# An antibody Fv against a DUF86 domain-containing protein

The starting design is an antibody Fv that sits, mainly through its VH loops, on a largely helical face of a DUF86 domain-containing protein from the Rhizobium/Agrobacterium group. All structures and binding outcomes here are computed, and none comes from an experiment.

Target: MSLDRRLDHLADMKRAGDAAVDFVSGIQKEDFLTDLKTQHAIGMCLIVIGEATVRLMESYPDFVTDHPDFPWNSIRGLRNRVAHGYFGLDLEIIWETTQITIPELLESIDALKNWRAQGE

Starting design: VH: QVQLVQSGAEVKKPGSSVKVSCKASGGPLFGVYYSWVRQAPGQGLEYLGWIRLLRGKTKYNEKFKGRVTITADKSTSTAYMELSSLRSEDTAVYYCARTQDVLDEFFEEDFYWGQGTMVTVSS VL: DVVMTQSPLSLPVTLGQPASISCRSSQSPLNSDSSGNLYWFQQRPGQSPRRLIYKAKNRDSGVPDRFSGSGSGTDFTLKISRVEAEDVGVYYCMQREDDPWTFGQGTKLEIK

Computed backbone of the complex, before any changes:
């Protein structure tokens, strides 16, 4: 009955991040740099993550204030990384994002999802 | 503003190990690197390696092959560097540095530096 | 490892005059062109280093506008338009493009 969309937005972020990791699983950087389909799929995952984060921040500003350790502004800026990669200027940054940043983001999302167990 | 406080100076015998700590006053977990840099007397800066605070991923300068270990405790925002099989050439000031990848196109977080830890290796 | 080569290693300068320090990378960044992850640090006597410039040309907060960075590819420059007494110290470039991150040898700036 209550329309609390916080878990829905976190699930969207998690699903897109998991997909990004899966799409590059088992491939090498050199393969990624010539794989246009995977590059575009990763780009969409990053856009979804950024959009879900914006929606969460706009709809639940108190939630953002209550969880200052979560990288709200950093994730919102992820769309700028996609825009840079969209012009084909730095696919190596996109690759690094899948290898280092997304795994850290997924852990941060999991930690944030546990707020109900601790504070409600 | 993040402040880094390192453990105190150490005097060590050749062949022993040293472990230097670096505690941050606080700050986020996401995107954070702790880095270790040393400076021998009268010499330049030499990079030892980094650790990503949140997930513990590390990279080391191969020059120190197997002698350096960098760890972190995200619950206390503390990084550690252990250097084993010490030699007189390892006498240096050891600095920790902390920065964050904030994923912004135009802005980067500063490198925050600890005060340095003098490690002296002598017989 | 990427080798960063600074020139000059010693830079005596008259107060009020410009200074220029170059830094060259042994390796061009793959698929990169201009800004790179190139940093400039200042270490004043007896102090920890502090960052002046990030991404080759962006000044950190609180860094005077007499400092500027430029360059791309493998060649980078730090310029001080008018040297002041407080600028004495050693200046290092550093690359964060490839692991391990590496520093240049340092340029010691002194007042004549």

Numbering is sequential along each chain. Binder residues are marked VH or VL, and unmarked residues belong to the target.

In CDR-H1, VH F30 rests against P71, E104 and L105. In CDR-H2, VH R52 and VH R55 form salt bridges with E104 and E107, respectively. In CDR-H3, VH D101 pairs with R81, and VH L103 lies against S74, R81 and T101. VL L30 touches E92. Each variant is made from, and compared with, the baseline: the best design so far.

## CDR-H2 and CDR-H3

VH V102S with VL R96Y is predicted to weaken binding greatly. The backbone hydrogen bond at VH 102 moves from S74 to R81, while neither residue at VL 96 steadily engages the target. These contacts do not explain the loss.

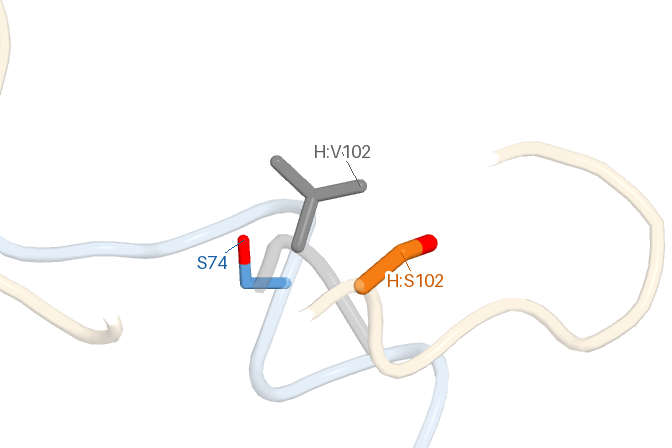
VH V102S is shown near target S74, with the old side chain gray, the new one orange and the target blue. Throughout, dashed lines are the polar contacts of just the one model drawn; the text counts only contacts that most of the models share.

VH R55H/L103V is far inferior by the score, and no reliable pose emerges. Mostly uncharged histidine probably cannot replace arginine's salt bridge to E107, and valine has less reach than leucine.

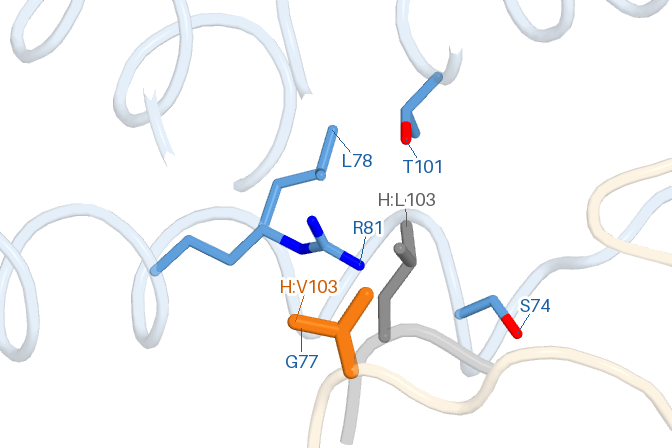
VH L103V is shown with target S74, L78, R81 and T101.

A large reduction in affinity is expected for VH R52K/R55K/L103Y/E105R, whose placement is also uncertain. The lysines keep the charge facing E104 and E107 but lack arginine's hydrogen-bonding geometry, and CDR-H3 gains bulk and positive charge near R81. Either change could contribute.

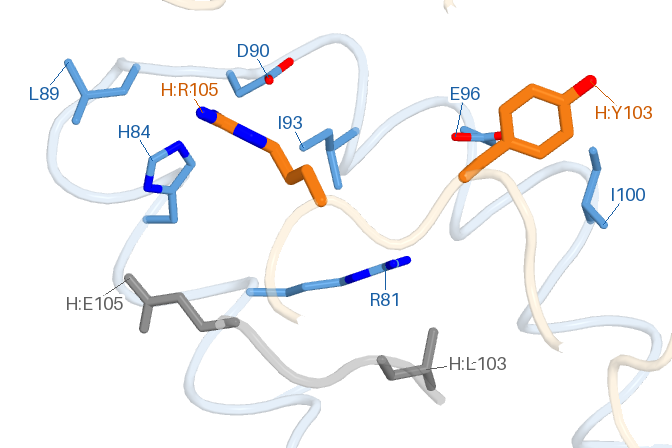
VH L103Y/E105R is laid onto the earlier pose, with target R81, H84, I93 and E96.

VH R55L/V102T/E105D with VL N37T leaves predicted binding about the same. VH L55 covers P103, E104 and E107 without a salt bridge, and the VH D101 pairing with R81 lapses. New backbone hydrogen bonds from VH T102 and VH L103 to R81 may compensate.

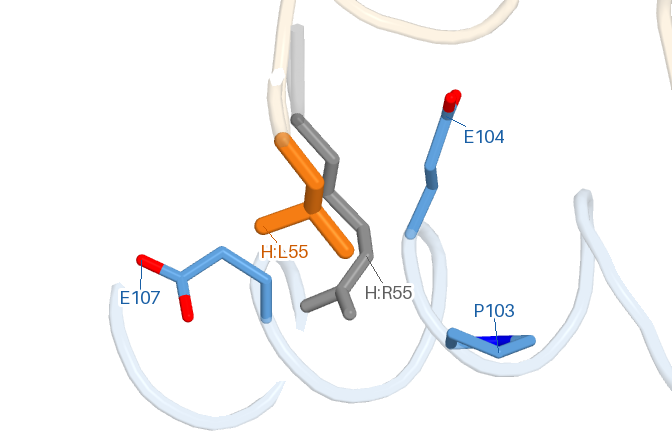
VH R55L is shown with target P103, E104 and E107.

VH D101F/F106L is expected to reduce affinity sharply. It removes the aspartate paired with R81 and a phenylalanine with no stable contact, but without a dependable pose the cause is unclear. The starting design remains the baseline.

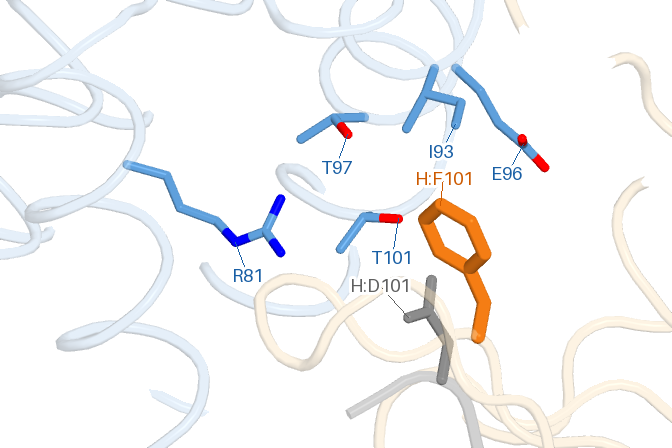
VH D101F is shown with target R81, I93, T97 and T101.

## The VL loops and the surface around I93

VL E97R/D99F is predicted to strengthen binding and becomes the baseline. Neither CDR-L3 acid had a steady partner. Now VL R97 forms a salt bridge with D90, while VL F99 makes no lasting contact. Less negative charge plausibly suits this acidic patch.

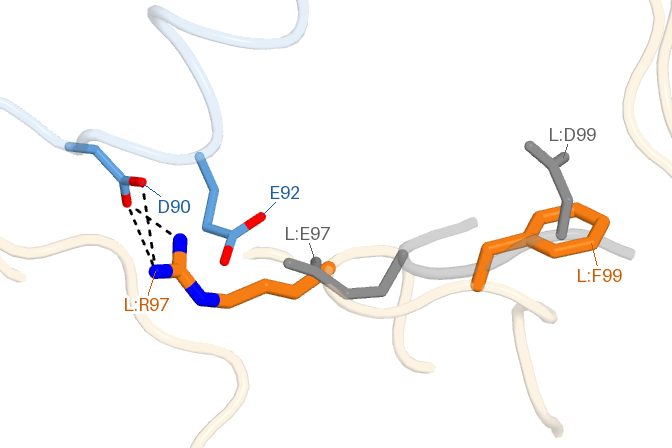
VL E97R/D99F is shown with target D90 and E92.

VH D101F/V102S/E108Y with VL N31Y is superior by the score and is carried forward. The pose shifts. VH F101 lies against I93 and T101, where aspartate only grazed S74 and R81. VH Y108 gains a hydrogen bond to E96, and VL Y31 reaches E30, L33 and T34, although VH S102 loses the backbone bond to S74. The added aromatic packing probably helps. Both VH D101F and VH V102S appeared in inferior variants earlier, so the accompanying substitutions matter.

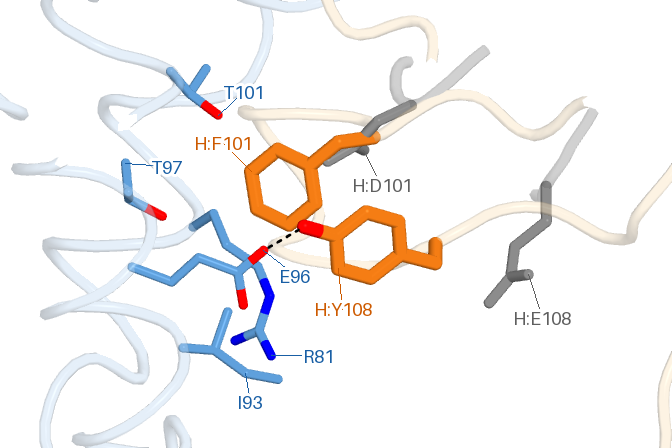
VH D101F/E108Y is shown with target R81, I93, E96 and T101.

## The helix around E104

For VH G31Y/R52P, much weaker binding is predicted. Proline keeps contact with I100 but loses arginine's salt bridge to E104 and hydrogen bond to T101. VH Y31 meets T101 and E104, while VH F30 loses P71, T101 and L105, suggesting that the new ring displaces its neighbor.

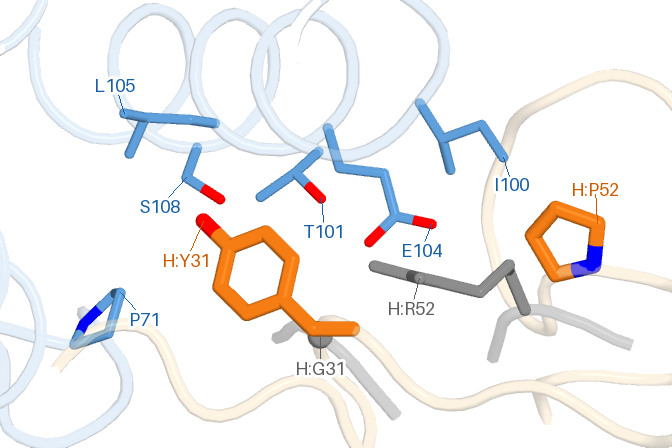
VH G31Y/R52P is shown with target P71, I100, T101 and E104.

VH R55L with VL D33N is expected to enhance affinity, and both substitutions enter the baseline. Leucine gives up the E107 salt bridge but keeps P103 and E104 and adds I100. VL N33 replaces an acid that lay near D90. Hydrophobic packing and reduced repulsion are both plausible causes, though an earlier combination containing VH R55L brought no gain.

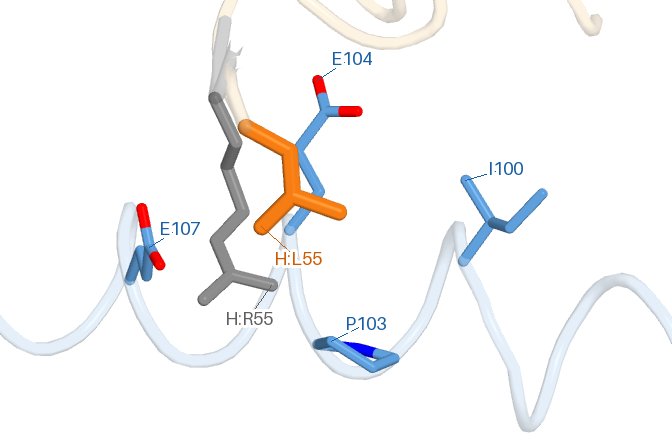
VH R55L is shown with target I100, P103, E104 and E107.

VH F30Y/L103I/E105I with VL R97K is greatly inferior by the score. VH Y30 keeps the ring's contacts and adds a hydrogen bond to the T101 backbone. However, VH I105 forfeits the R81 salt bridge, VH I103 moves from S74 and L78 to G77 and R81, and VL K97 leaves E92. These losses apparently outweigh the gain.

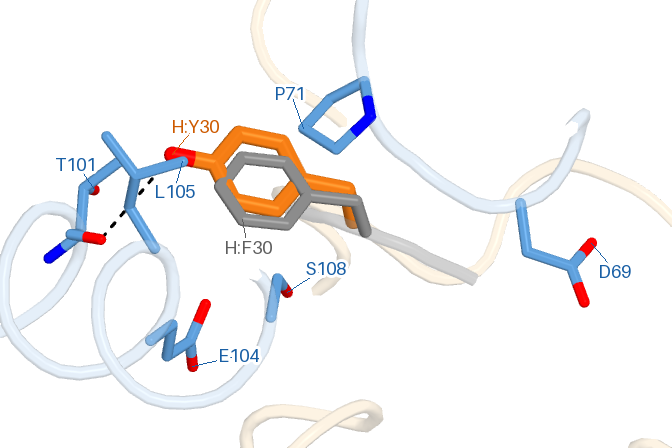
VH F30Y is shown with target P71, T101, E104 and L105.

VH F30L/R52T/L55N/L103G is predicted to weaken binding severely, leaving no trustworthy pose. Smaller or more polar side chains probably strip away packing across the VH loops, along with the salt bridge to E104.

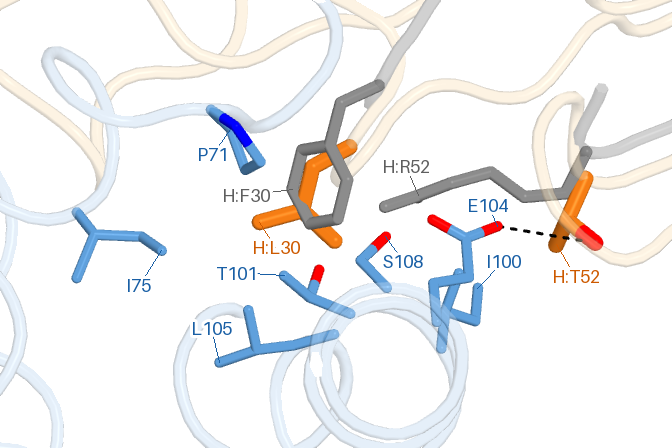
VH F30L/R52T is shown with target P71, I100, E104 and L105.

## CDR-H3 and CDR-L1

VH K57Q/F101R is expected to reduce affinity greatly. VH R101 exchanges packing against I93 for a salt bridge to E96, and VH Q57 loses a marginal contact. VH W50 and VH L55 also leave I100. The new charge pair seems a poor trade for this hydrophobic contact.

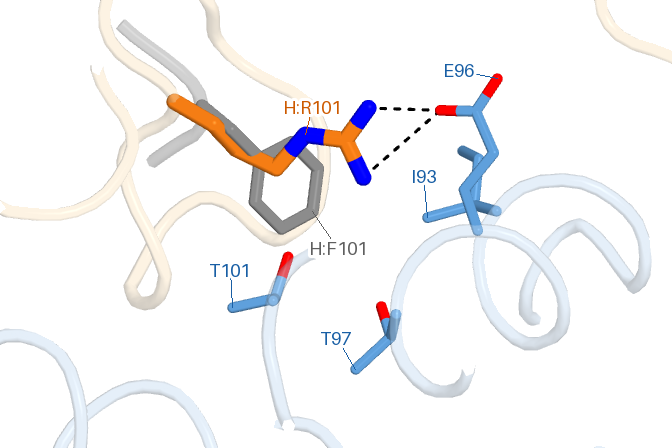
VH F101R is shown with target I93, E96, T97 and T101.

Expected affinity is essentially unchanged by VH D104S with VL Y31D, and the baseline stands. Serine retains the G77 contact and the backbone bond to R81, which needs no acidic side chain. VL D31 loses tyrosine's packing and hydrogen bonds and puts a like charge beside D90. The contacts do not explain why this is tolerated.

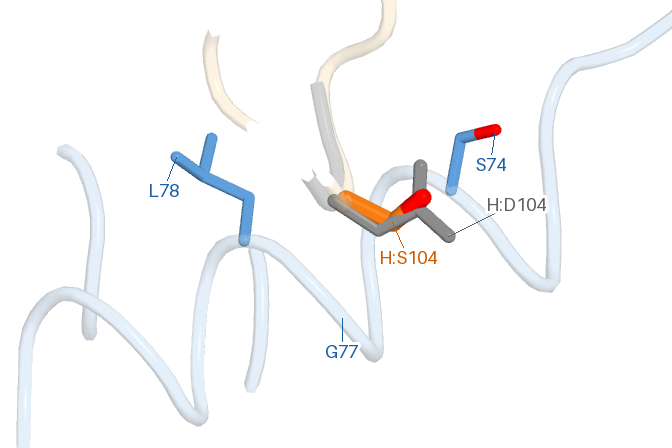
VH D104S is shown with target S74, G77 and L78.

VH L55S/E105D/F106L with VL L30P is inferior by the score. VH D105 preserves the R81 salt bridge, and VH L106 keeps most of phenylalanine's partners. The likelier costs are that VH S55 no longer covers I100 and P103, and that VL P30 leaves L33.

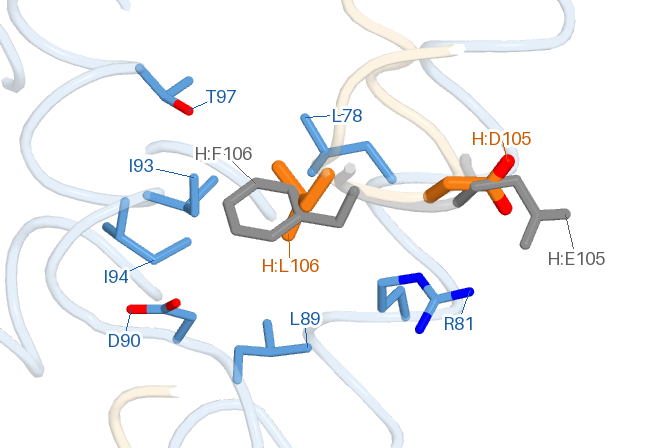
VH E105D/F106L is shown with target L78, R81, L89 and I94.

Weaker binding is predicted for VL Y31F/R96G. Phenylalanine lacks the hydroxyl for hydrogen bonding to D90 and the L91 backbone, and glycine removes a salt bridge to E96. Since another variant tolerated losing this tyrosine, suspicion falls on VL R96G, though it is not tested alone.

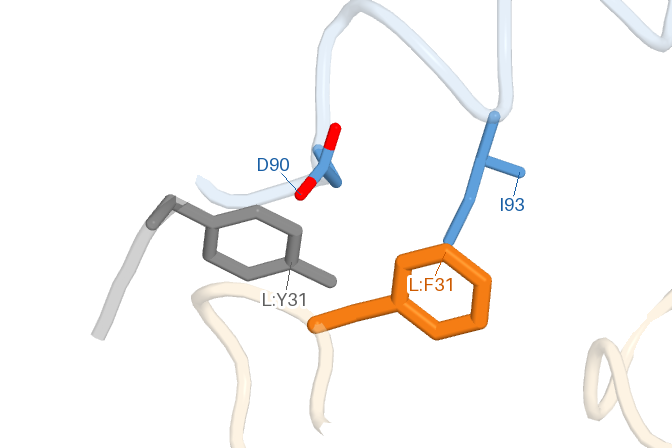
VL Y31F is shown with target D90 and I93, with the old binder laid onto the new pose.

VH Y33M/F106L is about level by the score and is not retained. Methionine drops the hydrogen bond to E96. Leucine keeps L78 and I94 while trading L89 and I93 for R81, suggesting that this patch accepts an aliphatic side chain too.

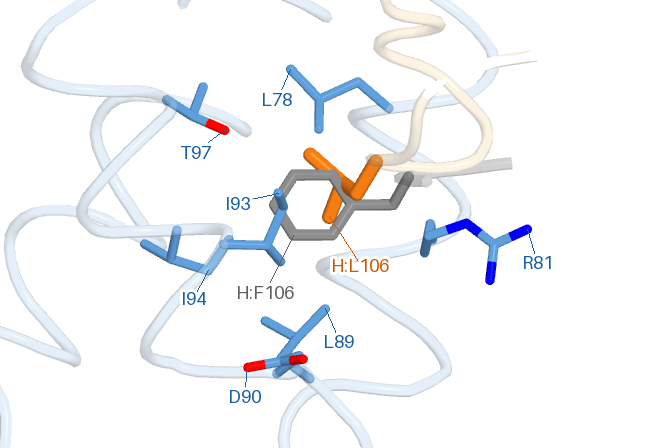
VH F106L is shown with target L78, R81, L89, I93 and I94.

VH L55I/F101Y/D104N with VL L30G is expected to reduce affinity. VH N104 gains hydrogen bonds to the target backbone between N73 and L78, and VH Y101 bonds to T97. Yet VH I55 loses I100 and P103, VL G30 loses L33, and VH F106 and VH F107 leave I93. The added polar bonds apparently do not repay the lost packing.

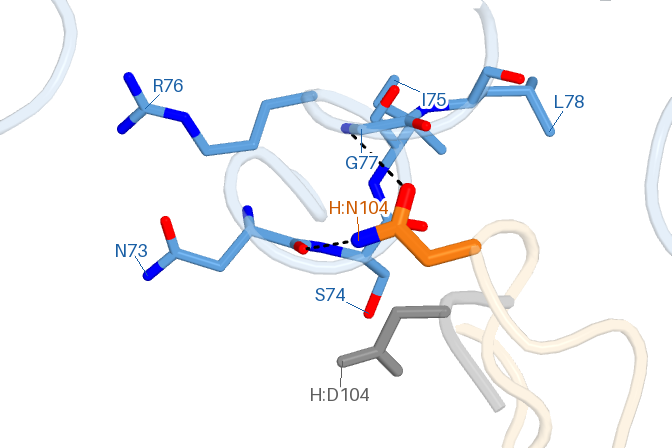
VH D104N is shown with target residues N73 through L78.

## The whole interface

The best design carries VH R55L/D101F/V102S/E108Y and VL N31Y/D33N/E97R/D99F. It is far superior to the start by the score, and its interface is predicted with confidence.

Final design: VH: QVQLVQSGAEVKKPGSSVKVSCKASGGPLFGVYYSWVRQAPGQGLEYLGWIRLLLGKTKYNEKFKGRVTITADKSTSTAYMELSSLRSEDTAVYYCARTQFSLDEFFYEDFYWGQGTMVTVSS VL: DVVMTQSPLSLPVTLGQPASISCRSSQSPLYSNSSGNLYWFQQRPGQSPRRLIYKAKNRDSGVPDRFSGSGSGTDFTLKISRVEAEDVGVYYCMQRRDFPWTFGQGTKLEIK

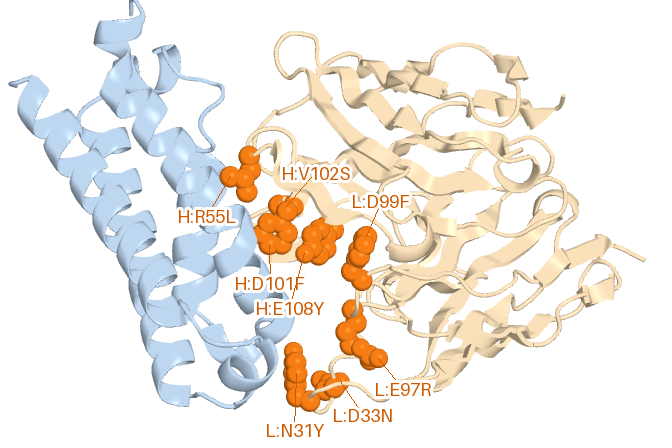
The final complex is shown with the target pale blue, the binder pale orange and the side chains that differ from the start as orange spheres.

The predictions favor hydrophobic coverage of the target's helices, supported by selected charge pairs. Because the substitutions came in groups, preferences at single positions are inferences.

Around E104, the favored arrangement is phenylalanine at VH 30, glycine at VH 31, arginine at VH 52 and leucine at VH 55, reaching I100 and P103. Around I93, it is aromatic side chains at VH 101, VH 107 and VH 108, with phenylalanine or leucine at VH 106. Leucine at VH 103 covers S74 and L78, and an acid at VH 105 pairs with R81. VL L30 covers L33, while arginines at VL 96 and VL 97 suit the acidic surface at E96 and E92. VH 33, VH 104 and VL 31 appear more tolerant.

The predictions disfavor variants that replace VH F30, VH R52 or VH L103, put arginine at VH 101, or give up packing on I93 and I100 for extra polar contacts.